# Minibinder variants against an Xcc1710-like protein

The target was an Xcc1710-like domain-containing protein from Gammaproteobacteria.

Target sequence: MNFSLADSADGFNIQAFEPGEIRINERIFTRNLILTPEKLLEDWPAEDVASLQDTHFEAILELAPDILLLGTGERQIFPSAACYANLMSRRIGIEIMDTAAACRTYNILAAEDRRVAAALLLR

Starting binder sequence: HKLTKKEREELLDIIENLENNVKTQEVQFKEMYESGELTKETFEELVENAKKTAKEFIDIIKRILSQ

Predicted complex (target, then binder):
């Protein structure tokens, strides 16, 4: 048995991104999503930054990453702190950036010994 | 993989963004405290966590840049 499986080389990787479209492990997605190296959550109901609520991050609480990257679309837009303060009180760091930067940062961090999640608005 | 010049510039931009994000988060948490949404203890803890998380992330990026 190979003990090097799973949490390193074979995880979810972002291969390409443009507004409205993301390629992950040879598949194309056009809806907002959450991913970690171990999971891809395709049905994230967040629509835009202005409508984000704490309930949109319930999956993040369950995943309990060390860092959440919030990709806010074509520009960096800070959400209301009310939607993410609970994450930070649980020691989940959150970094807000445009989605292209979040994709690049996710790939970099996924190669490190850190538990990263990305919540991505594609537009 | 050896970092390209563009990749190095992008990492440096991420560091700057992380530093600016802490400042924005501190302002947002202070507003929640002043509105009564946070206790003083919770406000101080959130600011400390924001600074700690950003420092850890910046340290990771600096190590990558030093390679």
């Amino acid at each position: 048995m190979n003990f090097s499986l799973a949490d390193s080389a074979d995880g979810f990787n972002i291969q390409a991104f443009e507004p409205g479209e993301i390629r992950i492990n040879e598949r194309i997605f056009t809806r907002n999503l959450i991913l970690t190296p171990e999971k891809l959550l395709e049905d994230w109901p967040a629509e835009d930054v202005a409508s984000l609520q704490d309930t949109h991050f319930e999956a993040i609480l369950e995943l309990a990453p060390d860092i959440l990257l919030l990709g806010t679309g074509e520009r960096q837009i800070f959400p209301s702190a009310a939607c993410y303060a609970n994450l930070m009180s649980r020691r989940i760091g959150i970094e807000i950036m445009d989605t292209a930067a979040a994709c690049r940062t996710y790939n970099i961090l996924a190669a490190e010994d850190r538990r990263v999640a990305a919540a991505l608005l594609l537009r | 993989h050896k970092l390209t010049k563009k990749e190095r510039e992008e990492l440096l931009d991420i560091i700057e963004n992380l530093e600016n994000n802490v400042k924005t988060q501190e302002v947002q948490f202070k507003e929640m405290y002043e509105s009564g949404e946070l206790t003083k203890e919770t406000f101080e803890e959130l600011v400390e966590n924001a600074k700690k998380t950003a420092k850890e992330f910046i340290d990771i990026i600096k190590r990558i840049l030093s390679q």

All structures and outcomes were computer predictions, with nothing measured in a laboratory.

## Trial 1: L46K

L46K, in the binder's second helix, was predicted to be harmless. Leu46 had rested against target Met88 and Ser89. Lysine stayed against Met88 and formed hydrogen bonds to Ser89 and the backbone of target Ala85, so its long hydrocarbon stem probably stood in for leucine. The starting design remained the running best.

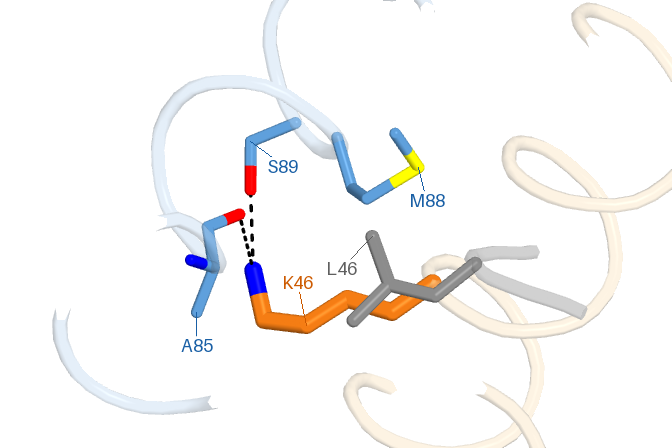
L46K beside target Ala85, Met88 and Ser89, with the old side chain gray, the new one orange and target residues blue. Here and below, any dashes link polar atoms that lie close in one sampled model; the text goes by what most predictions agree on, which may be fewer bonds.

## Trial 2: Q25L

In the first helix, Q25L was predicted to be harmful and was dropped. Gln25 had touched target Tyr84 and hydrogen-bonded to the backbone of target Ile94. Leucine kept only the Tyr84 contact, and binder Gln28 and Asn49 also lost bonds to the target backbone. It seemingly gave up a polar interaction without adding packing in return.

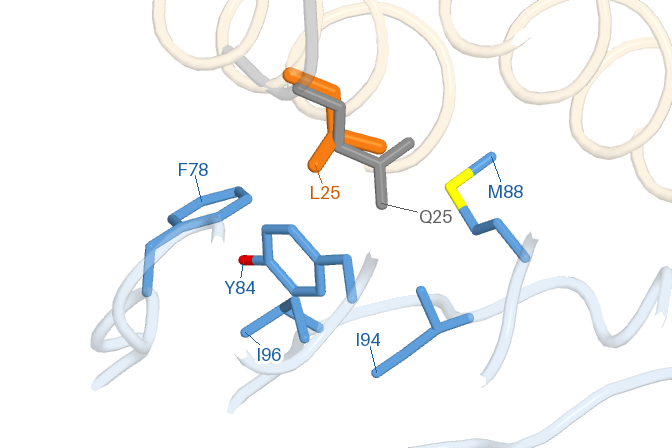
Q25L among target Phe78, Tyr84, Met88, Ile94 and Ile96.

## Trial 3: E10Q and I64N

Together, E10Q in the first helix and I64N in the second were predicted to be harmless. Neutral Gln10 still lay against target Arg104 but lost glutamate's salt bridge to it. Binder position 64 only grazed target Ile108 and Glu112, before and after. That salt bridge appeared dispensable in this pairing, and neither edit was kept.

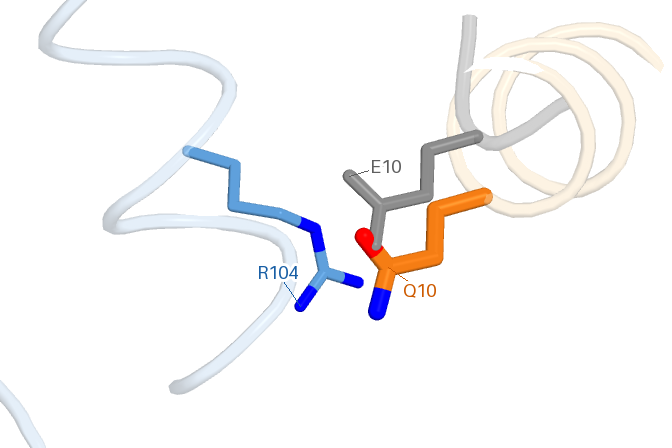
E10Q next to target Arg104.

## Trial 4: Q28V

The prediction for Q28V, in the first helix, was strongly harmful. Gln28 had hydrogen-bonded to the target's Pro79 backbone and Tyr84 while leaning on Ala81 and Tyr84. Valine made neither bond and scarcely reached the surface, and binder Asn21 lost its bond to the backbone of target Ile96. Valine's short reach and modest helix propensity may both have mattered. The edit was discarded.

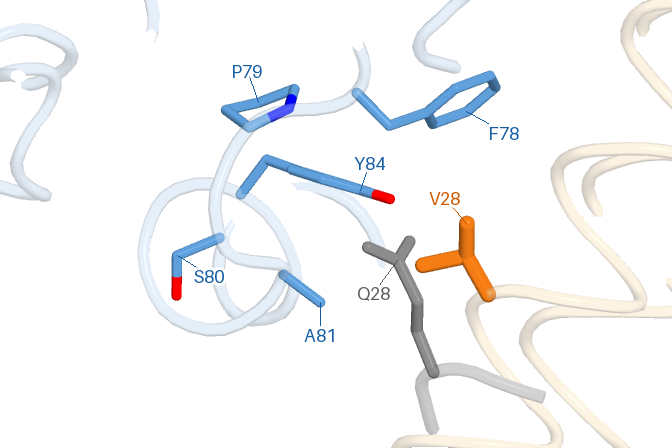
Q28V with target Phe78, Pro79, Ala81 and Tyr84.

## Trial 5: E56V

E56V, in the second helix, came out as harmless in the prediction. Glu56 had formed a salt bridge with target Arg114, which valine merely brushed. Salt bridges often contribute little where water competes for the charges, which may have applied here. The running best was unchanged.

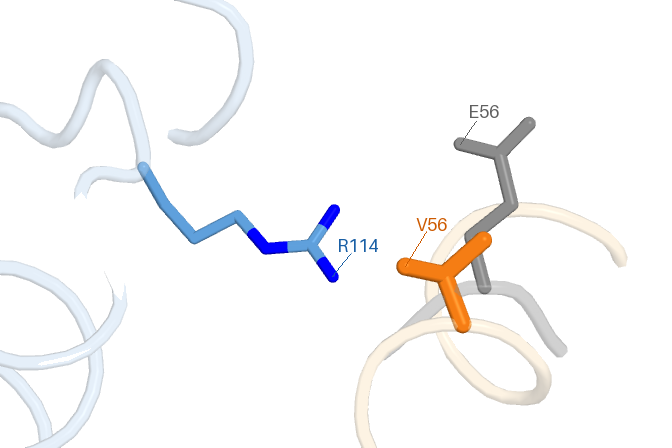
E56V beside target Arg114.

## Trial 6: N17A

N17A was predicted to be harmful. From the first helix, Asn17 had hydrogen-bonded to the target's Gln76 and the backbone of Ile96. Alanine's methyl group could do neither and hardly met Gln76. With no other contacts changed, the missing bonds were the likely cost, and Asn17 stayed.

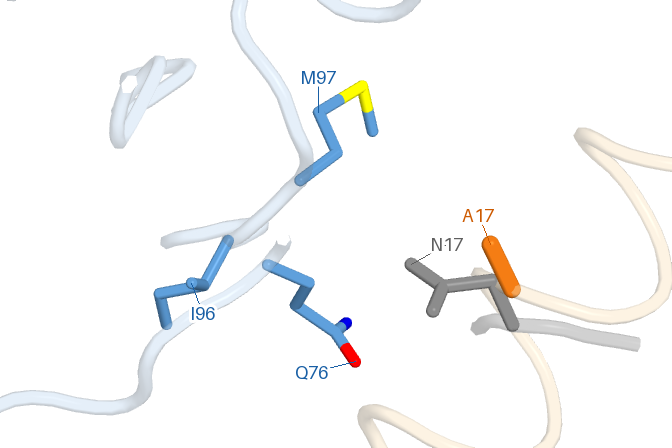
N17A near target Gln76, Ile96 and Met97.

## Trial 7: N49L

In the second helix, N49L was predicted to be helpful. Asn49 had hydrogen-bonded to the backbone of target Met88, whereas leucine nestled against Met88 and target Arg91. Nonpolar contact with methionine and arginine's stem plausibly suited this patch better, although contacts also shifted at binder Gln25, Leu46 and Thr53. This variant became the running best.

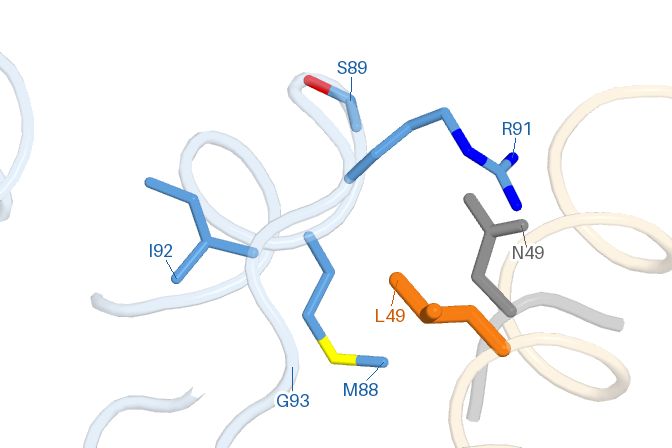
N49L among target Met88, Ser89, Arg91, Ile92 and Gly93.

## Trial 8: L49Y

At the same position, L49Y was predicted to be harmful. Tyrosine retained leucine's contacts with target Met88 and Arg91, reached the target's Ile92 and Gly93, and hydrogen-bonded to the Arg91 backbone. These added contacts did not explain the decline, though the bulky ring may have fitted less comfortably. Leu49 was retained.

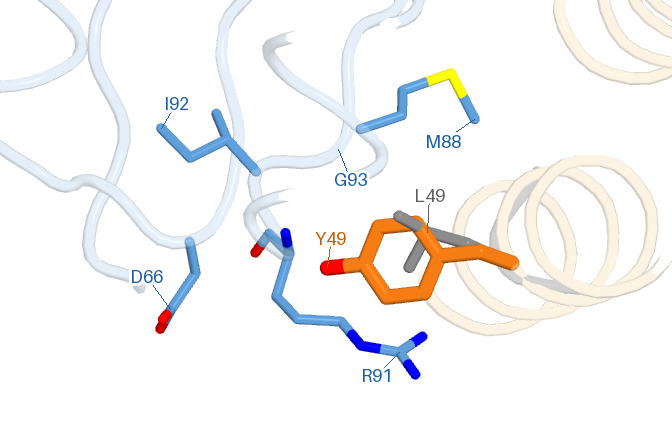
L49Y with target Asp66, Met88, Arg91, Ile92 and Gly93.

## Trial 9: I60H

I60H, late in the second helix, was predicted to be harmful and was set aside. Histidine lay against target Glu112 just as isoleucine had, so the local contacts offered no clear reason. Farther away, binder Gln25 lost touch with target Phe78, and binder Thr53 with target Glu95, perhaps reflecting a small shift in seating.

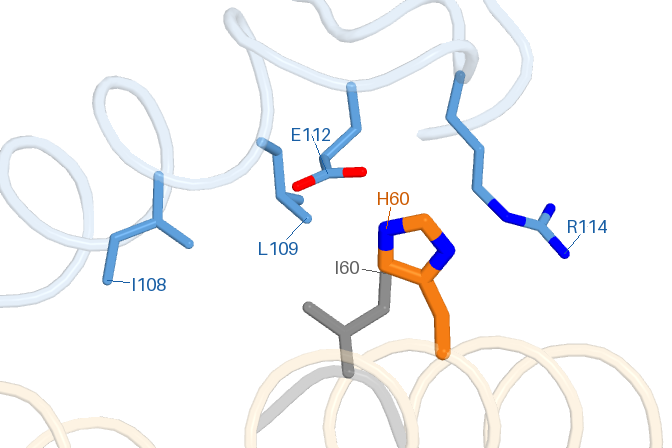
I60H near target Ile108, Leu109, Glu112 and Arg114.

## Trial 10: M32L and T53N

Combining M32L in the first helix with T53N in the second was predicted to be very harmful. Leu32 kept methionine's contact with target Ala81 but lost Ala85, while Asn53 kept threonine's contact with target Gly93 but lost Glu95. Binder Asn21 also lost its hydrogen bond to Glu95. Either edit, or both, could have loosened the fit, and neither was carried forward.

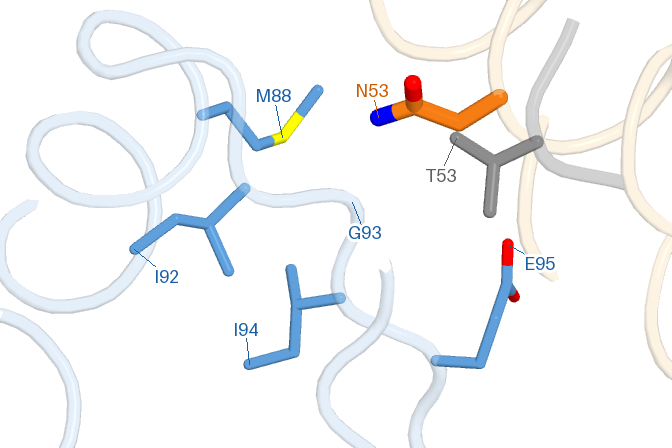
T53N beside target Met88, Ile92, Gly93, Ile94 and Glu95.

## Trial 11: L46I

L46I was predicted to be helpful and joined N49L in the running best. Both side chains met target Met88 from the second helix. The differences lay elsewhere: binder Gln25 traded its contact with target Phe78 for a bond to the Ile94 backbone, and binder Leu49 reached target Ile92. Moving the side chain's branch point may have adjusted how the helices sat.

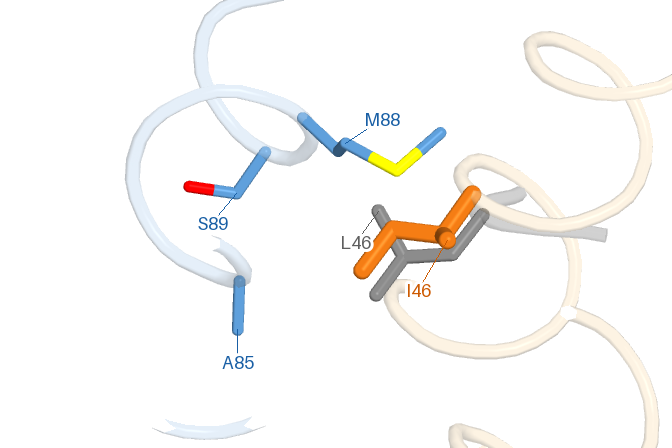
L46I alongside target Ala85, Met88 and Ser89.

## Trial 12: Q28L

The first-helix edit Q28L was predicted to be harmless. Leucine gave up glutamine's bonds to the target's Pro79 backbone and Tyr84, along with its Ala81 contact, but settled against target Phe78. Compared with the earlier valine, this suggested that a longer nonpolar side chain could offset the lost bonds, although the background design also differed. Gln28 remained.

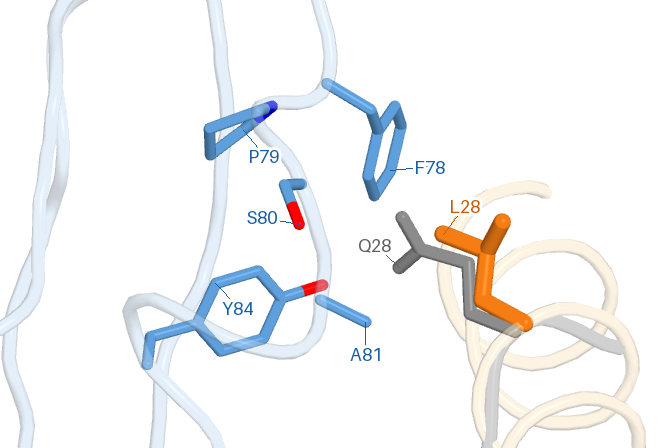
Q28L among target Phe78, Pro79, Ala81 and Tyr84.

## Trial 13: E56D

Shortening a second-helix side chain with E56D was predicted to be harmless. In the running best, Glu56 only skimmed target Arg114, and aspartate had no consistent target contact. As with valine, little seemed to depend on this position. The edit was not kept.

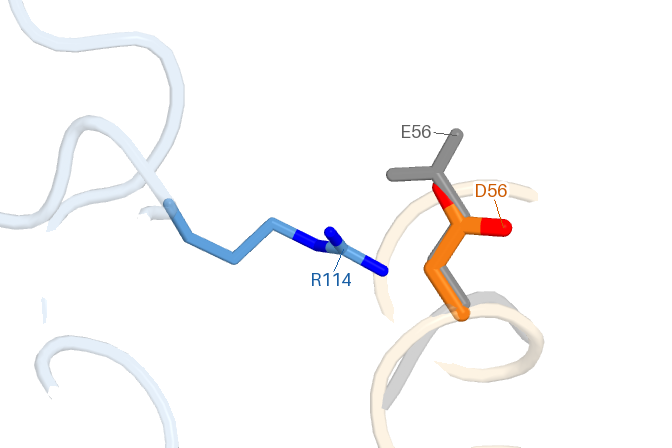
E56D near target Arg114.

## Trial 14: F57M and I60W

F57M and I60W, both in the second helix, were predicted to be harmless as a pair. Met57 preserved phenylalanine's contacts with target Ile67, Leu69 and Glu95 but lost Thr105 and Leu109. Trp60 stayed against target Glu112 and exchanged isoleucine's Arg114 contact for Leu109. The larger ring may have covered what methionine vacated, but neither edit was tested alone. The running best stood.

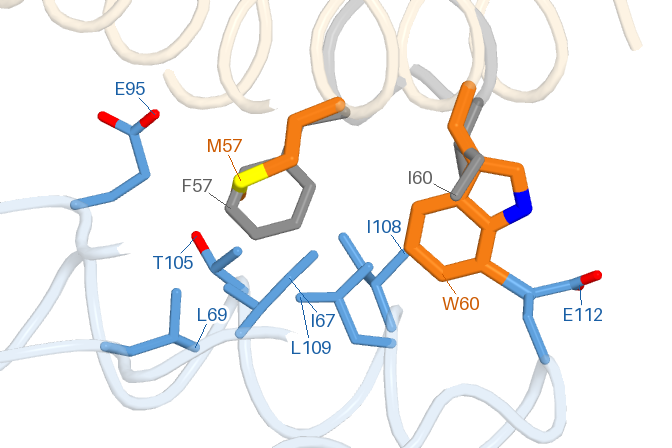
F57M and I60W with target Ile67, Leu69, Glu95, Thr105, Leu109 and Glu112.

## Trial 15: Q25F and F57I

Q25F in the first helix and F57I in the second were together predicted to be helpful. Phe25 replaced glutamine's bond to the target's Ile94 backbone with broad contact across Phe78, Tyr84, Glu95 and Ile96. The smaller Ile57 kept target Ile67 and Leu109 but released Leu69, Glu95 and Thr105. The new ring may have supplied packing that Leu25 had lacked, though the credit could not be divided. Both edits entered the running best.

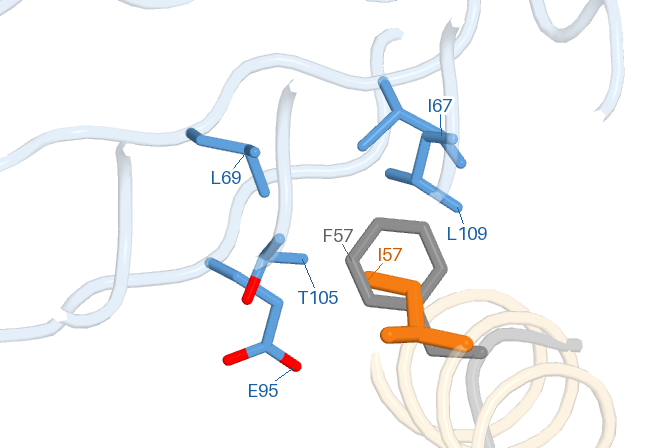
F57I among target Ile67, Leu69, Glu95, Thr105 and Leu109.

## Trial 16: I60D

I60D, in the second helix, was predicted to be harmless. Ile60 had leaned on target Glu112 and Arg114. Aspartate touched target Leu109 and formed a salt bridge with Arg114, but also brought its negative charge close to Glu112. Attraction and repulsion may have roughly cancelled, and the edit was not adopted.

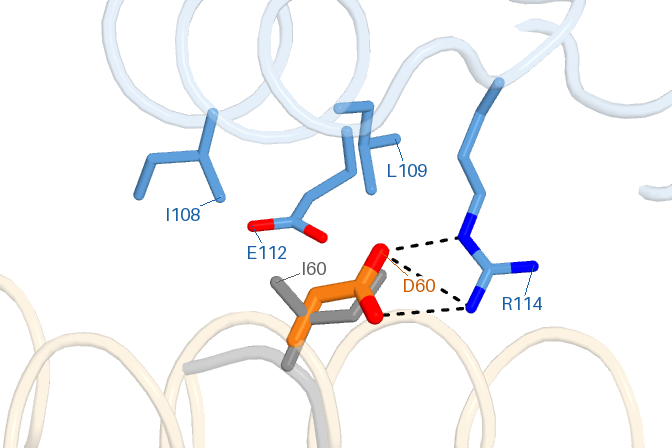
I60D beside target Ile108, Leu109, Glu112 and Arg114.

## The design with Q25F, L46I, N49L and F57I

The overall best design came from trial 15. It was predicted to be far better than the start, with a confidently modelled interface.

Final binder sequence: HKLTKKEREELLDIIENLENNVKTFEVQFKEMYESGELTKETFEEIVELAKKTAKEIIDIIKRILSQ

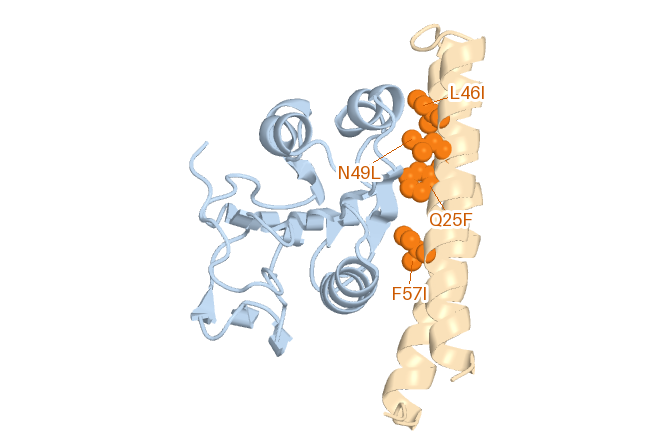
The whole final complex, with the target pale blue, the binder pale orange and the side chains changed by Q25F, L46I, N49L and F57I as orange spheres.

## What this target wants from a binder

The predictions favored nonpolar coverage of the target's Phe78, Ala81, Tyr84, Ala85 and Met88, supplied by binder Phe25, Phe29 and Met32. On the second helix, they favored medium aliphatic side chains: Ile46 and Leu49 against target Met88, and Ile57 against target Ile67 and Leu109. Phe25 and Ile57 were supported only as a pair.

Polar side chains complemented this packing. Binder Asn21, never edited, bonded to the target's Gln76, Glu95 and Ile96 backbone. Asparagine was preferred over alanine at binder position 17, although its bonds were absent from the final model. Position 28 appeared to need the reach of glutamine or leucine. Charges at binder positions 10 and 56 seemed to matter little, and position 60 accepted varied side chains.

The predictions argued against alanine at binder position 17, leucine at 25, tyrosine at 49 and histidine at 60, and most strongly against valine at 28 and the combination of M32L with T53N.